Side-chain swaps in a minibinder against a Bacteriovorax stolpii lysozyme inhibitor domain protein

The binder covered a face of strands and adjoining loops on the C-type lysozyme inhibitor domain-containing protein of Bacteriovorax stolpii. This surface had small and hydrophobic side chains along the strands, with charged groups around them. The binder was an 86-residue helical miniprotein.

Target sequence: MLYMKTLMIIALFSFSLNAYSLEKYVCTTGNLKLEITVTEEPEGKFVHWILGLIKDESASLDGRGRWQKEVESDDAFSAYNEETAIAYKNKRAVFVNGTNLGDAILFPVCVAL

Starting binder: MKKSLKELFKYASEDSPNGFIAALVALLIIMEIEVKNKIKLSSEEKIKIAKEYTKYFAKNFTYDEKMDLAFEAAEEYKAIKEKEKQ

The predicted pose of the binder on its target:
């Protein structure tokens, strides 16, 4: 128990150090899952996302966009491409589908991996 | 429809690095208004309104304030949609 808690703390700390260059989040609402991966790439910092059904991994909508932040802000970033936009802050996310500029999904719970 | 979202975000990025999140807030508030009032604006109308609100939000709010506004709009949007399913 104590050893597991110590390993969890070390892993979280190591994940935080490694995650500055590679961060992953899993967000859920209802039957939907949004996976977010932040990467450092030669061209800069990017955000990758996969929106899918929790029960049916074959059905997904994915995207990639340049990481967006005007000023360093605690636990906040956003990204977009031609069809989608996301915002992440404080363990919550919003996904916007640009089709007809008409649909948004709030993910009230995100967990860092 | 790709055209419309790309047009809004291209417009927003011309105003400042902060412009994208302002456009996102504007779009979310428009969607909240649509569901609250049971109306559907055309893409052209939404882009026109969103551009004006983008200028307002970019000028008057910090990045963190705009992120908070985006989540508040998204929460209200979700709450209204959930009531409609009752």
């Amino acid at each position: 128990m104590l050893y597991m808690k110590t390993l969890m703390i070390i892993a979280l700390f190591s994940f935080s150090l490694n995650a500055y260059s590679l961060e992953k989040y899993v967000c859920t609402t209802g039957n939907l899952k949004l996976e977010i991966t932040v990467t450092e790439e030669p061209e800069g910092k990017f955000v990758h996302w996969i929106l899918g059904l929790i029960k049916d991994e074959s059905a997904s909508l994915d995207g990639r966009g340049r990481w967006q932040k005007e000023v360093e802000s605690d636990d906040a970033f956003s990204a977009y491409n031609e069809e989608t936009a996301i915002a992440y802050k404080n363990k919550r996310a919003v996904f916007v589908n640009g089709t007809n500029l008409g649909d948004a999904i709030l993910f009230p719970v995100c967990v860092a991996l | 429809m790709k055209k419309s979202l790309k047009e809004l975000f291209k417009y927003a990025s011309e105003d400042s690095p902060n412009g994208f999140i302002a456009a996102l807030v504007a779009l979310l508030i428009i969607m909240e208004i649509e569901v609250k009032n049971k109306i559907k604006l055309s893409s052209e109308e939404k882009i026109k309104i969103a551009k004006e609100y983008t200028k307002y939000f970019a000028k008057n709010f910090t990045y963190d304030e705009k992120m908070d506004l985006a989540f508040e709009a998204a929460e209200e949007y979700k709450a209204i949609k959930e009531k409609e399913k009752q």

All structures and outcomes here were computed, and none was confirmed by experiment. Each design was made from, and compared with, the best one so far, called the reference.

1. L28M in helix 2 and E75D in helix 4 together came out far behind in the prediction. Binder Leu28 had rested against target Val94 and Val96, while binder Glu75 had formed a salt bridge with target Arg92 and touched Leu106. Methionine is more flexible than leucine, and aspartate has less reach than glutamate, so either might have loosened the fit. The model could not place this design reliably, and the starting binder remained the reference.

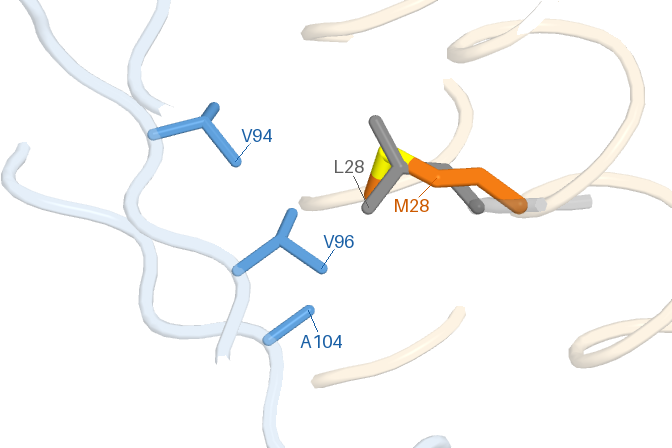
L28M beside target Val94, Val96 and Ala104, with the old side chain gray, the new one orange and target residues blue. These views use one predicted model apiece and draw its polar contacts as dashes; only those that persist from model to model count as bonds in the text.

2. With Y63H and E75Q, both in helix 4, the design was expected to be a much weaker binder. Binder Tyr63 had lain against target Glu70 and Ser73, and histidine offered a smaller ring there. Glutamine kept the length of binder Glu75 but lacked the charge that paired with target Arg92. No dependable complex emerged to show which mattered, and both swaps were dropped.

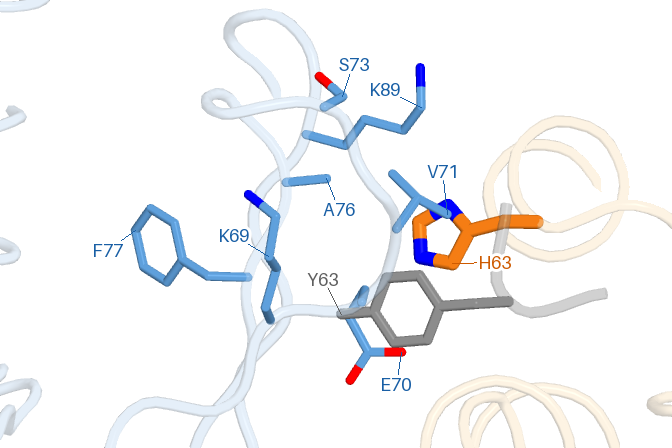
Y63H near target Lys69, Glu70 and Ser73.

3. Pairing N18R in helix 2 with E75D put the design behind in the prediction. Binder Asn18 had only grazed target Glu70, whereas arginine lay against it and formed a salt bridge. Binder Asp75 still paired with target Arg92 but no longer reached Leu106. Nearby, binder Tyr63 lost target Ser73, and binder Asp64 lost its backbone hydrogen bond to target Lys89. These losses may have outweighed the added charge pair, and neither swap was kept.

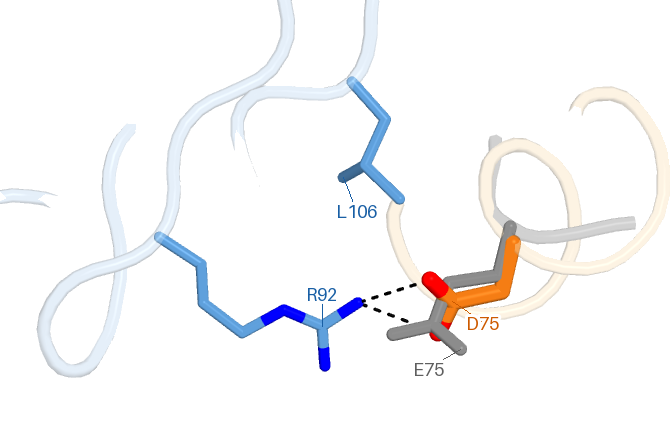
E75D with target Arg92 and Leu106.

4. The helix 4 swaps Y63K and F71M were expected to give a much weaker binder. Binder Phe71 had sat among target Tyr88, Lys89, Arg92, Ala93, Val94 and Leu106, a site that a flexible methionine might fill less well than a flat ring. Lysine at binder position 63 could in principle have paired with target Glu70, but it also removed a ring. The binder's placement was too uncertain to separate these effects, and the reference stood.

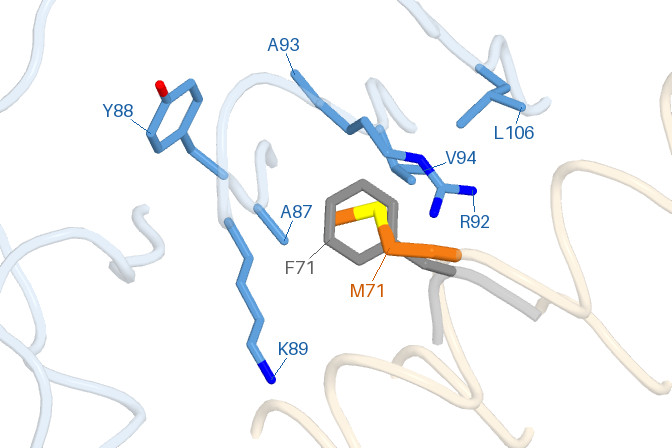
F71M among target Tyr88, Lys89, Arg92, Val94 and Leu106.

5. K2I in the N-terminal loop, combined with Y77R in helix 4, came out far behind in the prediction. Binder Lys2 had made a salt bridge with target Glu83, which isoleucine could not do. Binder Tyr77 had hydrogen bonded to target Asp103 and the Gly102 backbone while touching Ala104. Arginine seemed chemically reasonable beside an aspartate, so the old contacts did not readily explain so large a drop. The design had no trustworthy docked structure and was set aside.

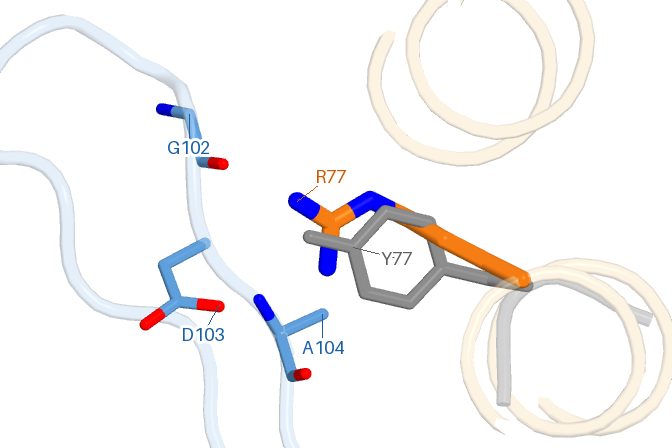
Y77R, laid onto the earlier design's pose, beside target Gly102, Asp103 and Ala104.

6. A design carrying K46A in helix 3 and Y63I in helix 4 was expected to be a far weaker binder. Alanine could not replace the hydrogen bond from binder Lys46 to the backbone of target Leu101. Isoleucine put a branched, nonpolar group beside target Glu70 and Ser73. The model settled on no clear arrangement, and the pair was discarded. Every design lacking binder Tyr63 had fared badly, suggesting that tyrosine suited this polar edge, though each had carried a second swap.

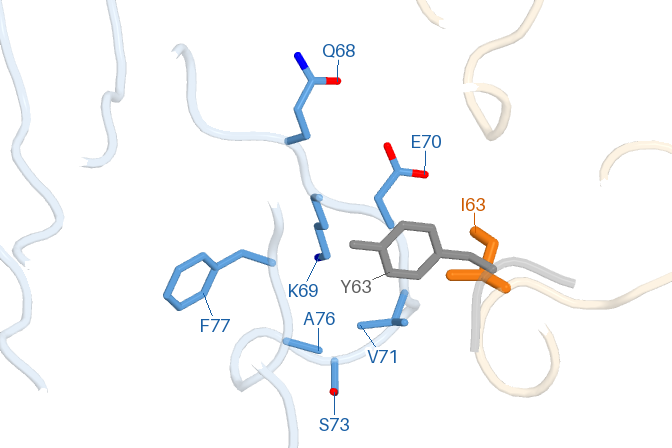
Y63I near target Lys69, Glu70 and Ser73.

7. M31R, alone in helix 2, came out behind in the prediction. Binder Met31 had lain along target Gly102, Asp103 and Ala104. Arginine merely brushed Gly102 and formed no salt bridge with Asp103, while binder Leu28 lost touch with target Val94. The position appeared to suit a nonpolar side chain better than a charged one, even with an acid nearby. The reference kept its methionine.

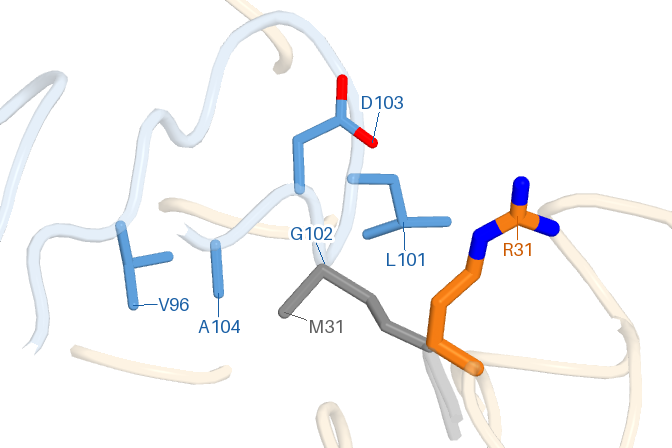
M31R beside target Gly102, Asp103 and Ala104.

8. K46Y together with Y77R finished about level with the reference in the prediction. Binder Tyr46 gave up the hydrogen bond to target Leu101 and found no lasting partner. Binder Arg77 formed a salt bridge with target Asp103 and a hydrogen bond to the Ala104 backbone. Elsewhere, binder Met67 gained target Phe77, binder Lys2 lost its salt bridge, and binder Ala74 lost target Val94. Gains and losses may have cancelled, and the reference was unchanged. Arg77 was evidently tolerable in this setting, so it was unlikely to explain design 5 by itself.

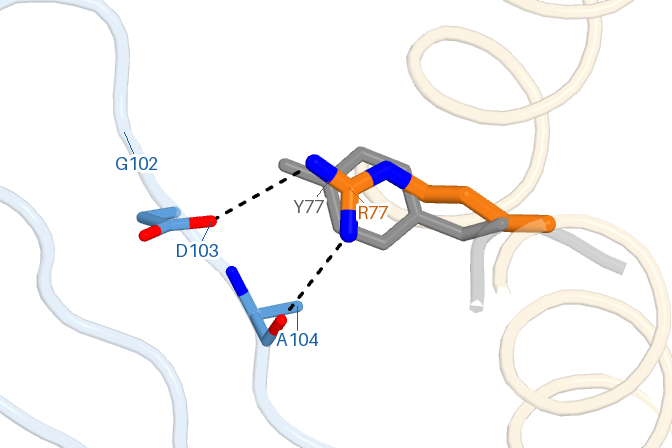
Y77R with target Gly102, Asp103 and Ala104.

9. Combining F9K in helix 1 with F71L in helix 4 left the design far behind in the prediction. Binder Phe9 had leaned on target Tyr80 and Ala85, where lysine introduced a charge into a largely nonpolar contact. Leucine at binder position 71 stayed hydrophobic but offered less surface to the site around target Val94 and Leu106. Either lost ring could have explained why no convincing complex was predicted, and both phenylalanines were retained.

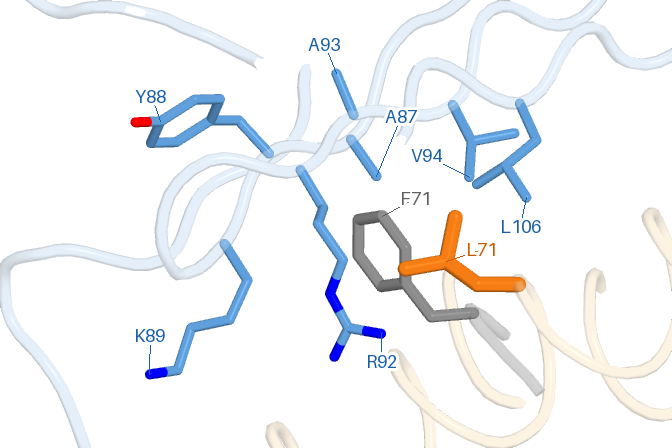
F71L among target Tyr88, Lys89, Arg92, Val94 and Leu106.

10. L24E in helix 2 plus K46H in helix 3 was expected to make a much weaker binder. Binder Leu24 had contacted target Val96, and a carboxylate there would probably have been costly to bury. Histidine was shorter than the lysine that had reached target Leu101. Since design 8 had lost that hydrogen bond without a net penalty, Glu24 seemed the likelier cause, although the model gave no reliable structure to check. Neither swap went forward.

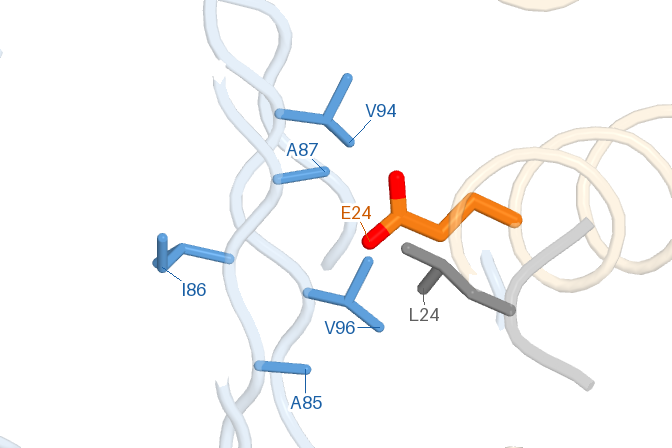
L24E near target Ala85, Ala87, Val94 and Val96.

11. With N18Q and M31L, both in helix 2, the design was expected to be a stronger binder. Glutamine's extra methylene turned the glancing contact of binder Asn18 with target Glu70 into a fuller one. Binder Leu31 stayed against target Gly102 and Asp103, though not Ala104, and kept the nonpolar character that arginine had removed. Binder Lys2 lost target Glu83 altogether, so that salt bridge appeared dispensable. The gain could not be assigned to either swap, and both entered the new reference.

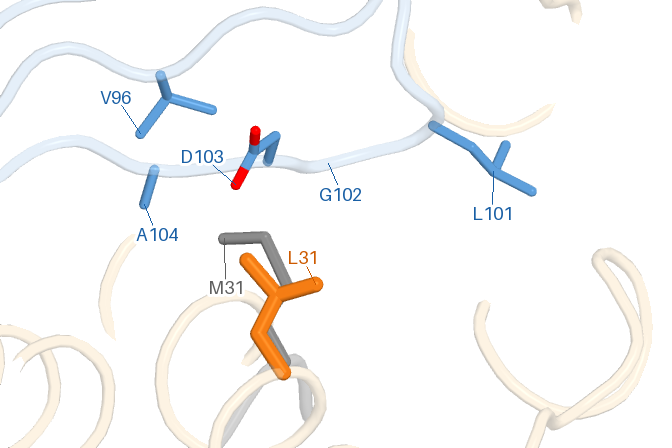
M31L beside target Gly102, Asp103 and Ala104.

12. S13L, in the loop after helix 1, and K78Y in helix 4 came out behind in the prediction. In the reference, binder Ser13 had hydrogen bonded to target Tyr80, and binder Lys78 to target Thr29. Both bonds gave way to nonpolar contacts: leucine met Tyr80, and tyrosine touched Ile105 as well as Leu106. Binder Tyr77 gained contacts with target Gly102 and Asp103, but binder Asp64 lost its bond to target Ser73, and binder Ala74 lost target Leu106. The extra hydrophobic surface apparently did not repay these losses, and the pair was dropped.

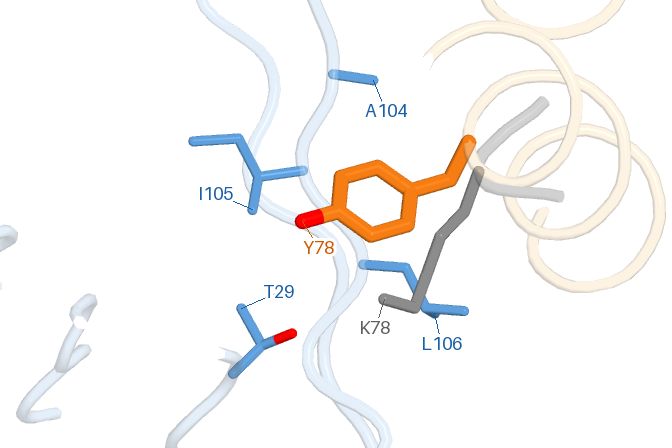
K78Y with target Thr29, Ile105 and Leu106.

13. The design with F20I in helix 2 and E75L in helix 4 was expected to be a far weaker binder. Binder Phe20 had spread across target Ser78, Tyr80 and Ala85, a surface that branched isoleucine might cover poorly. Leucine at binder position 75 could not form a salt bridge with target Arg92. The docking was too uncertain to show new contacts, and the reference held. No replacement for Glu75 had done well, though none had been tested alone.

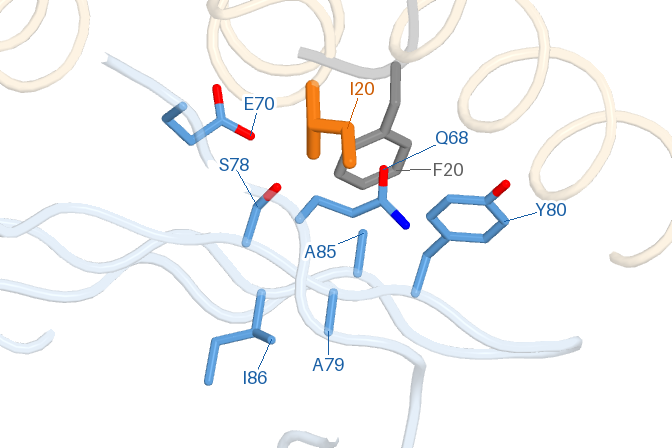
F20I near target Ser78, Tyr80 and Ala85.

14. F20Y with Y77R came out ahead in the prediction. Binder Tyr20 kept an aromatic ring against target Tyr80 but left Ser78 and Ala85. Binder Arg77 turned a hydrogen bond with target Asp103 into a salt bridge and bonded to the Ala104 backbone. Near the N-terminus, binder Lys3 and Leu5 gained backbone-to-backbone hydrogen bonds with target Asn100 and Glu82, respectively, and Leu5 also met Glu83. These gains may have outweighed the lost contacts of binder Phe9, Leu24 and Asp64 with target Ala85, Val96 and Ser73. Both swaps joined the reference, with neither earning sole credit.

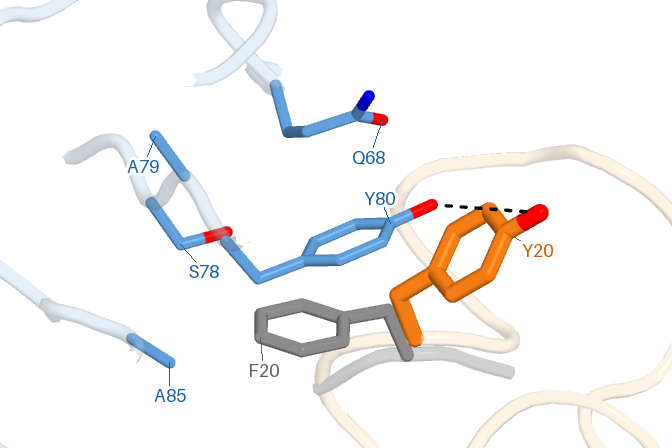
F20Y near target Ser78, Tyr80 and Ala85.

15. The single swap I21M in helix 2 was expected to give a stronger binder. Binder Ile21 had made no consistent contact with the target, and methionine only skimmed target Ser78, which hardly explained the gain. The unbranched side chain may instead have let helix 4 settle differently. Binder Tyr63 gained target Lys69, and binder Met67 traded target Ser78 for Lys89, while binder Asp64 lost its backbone bond to Lys89. This design became the reference.

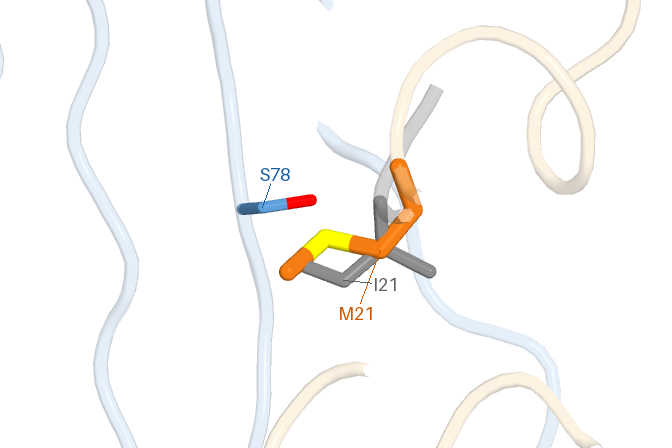
I21M beside target Ser78.

16. F71Y, alone in helix 4, came out far behind in the prediction. Binder Phe71 had been enclosed by target Ala87, Tyr88, Lys89, Arg92, Ala93, Val94 and Leu106. Adding just a hydroxyl left the model unable to dock the binder with confidence, perhaps because the site lacked room or a partner for a polar tip. Together with the methionine and leucine designs, this suggested a site closely matched to phenylalanine, which was retained.

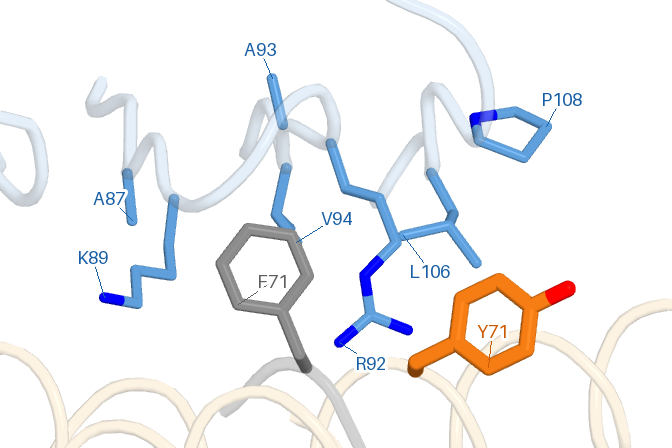
F71Y among target Ala87, Lys89, Arg92, Val94 and Leu106.

17. With K3S and S4V in the N-terminal loop, the design was expected to be a much weaker binder. Binder Lys3 had made a backbone bond with target Asn100, and binder Ser4 had bonded to the backbone of target Glu82. Now Ser3 bonded to the backbones of Glu82 and Gly98, and Val4 made a backbone bond with Gly98. Binder Leu24 regained target Val96, but binder Lys2 lost Asn100, and binder Leu5 lost Glu83 and its bond to Glu82. The loop seemed to have shifted into a poorer alignment, and the swaps were rejected.

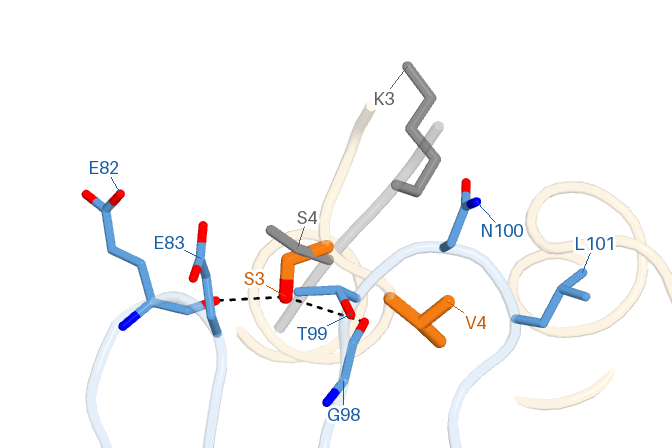
K3S and S4V near target Glu82, Glu83, Gly98 and Asn100.

The best overall was design 15, carrying N18Q, F20Y, I21M, M31L and Y77R. It came out far ahead of the starting binder in the prediction, with a confidently modelled interface.

Final binder: MKKSLKELFKYASEDSPQGYMAALVALLIILEIEVKNKIKLSSEEKIKIAKEYTKYFAKNFTYDEKMDLAFEAAEERKAIKEKEKQ

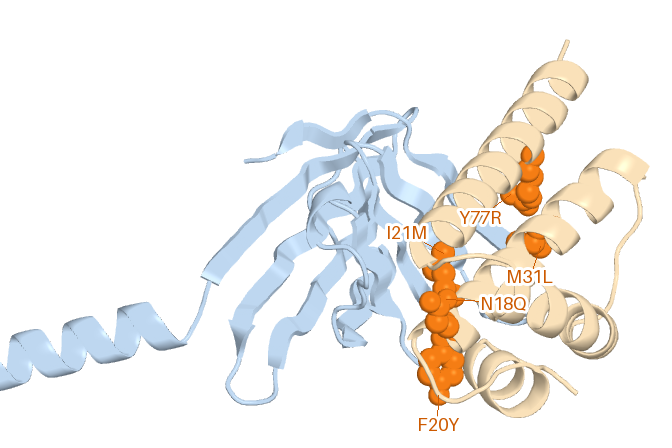
The whole final complex, with the target pale blue, the binder pale orange and the side chains that differ from the start as orange spheres.

On this target, the predictions favored phenylalanine at binder position 71, in the site lined by target Lys89, Arg92, Val94 and Leu106. They also favored aromatic rings at binder positions 9 and 20 against target Tyr80, nonpolar side chains at 24 and 31, and methionine at 21. Around this center, the preferred binder residues were Glu75 facing target Arg92, Arg77 facing Asp103, Lys78 reaching Thr29, and Tyr63 and Gln18 beside Glu70. Binder Lys3, Ser4 and Leu5 supplied hydrogen bonds to the target backbone at Asn100 and Glu82.

The clearest things to avoid, each shown by a single swap, were a hydroxyl on the ring at binder position 71 and arginine at 31. Paired swaps argued more tentatively against charges at 9 and 24, losing the rings at 20 and 63, shortening or neutralizing Glu75, trading rim hydrogen bonds for bulk, and altering positions 3 and 4.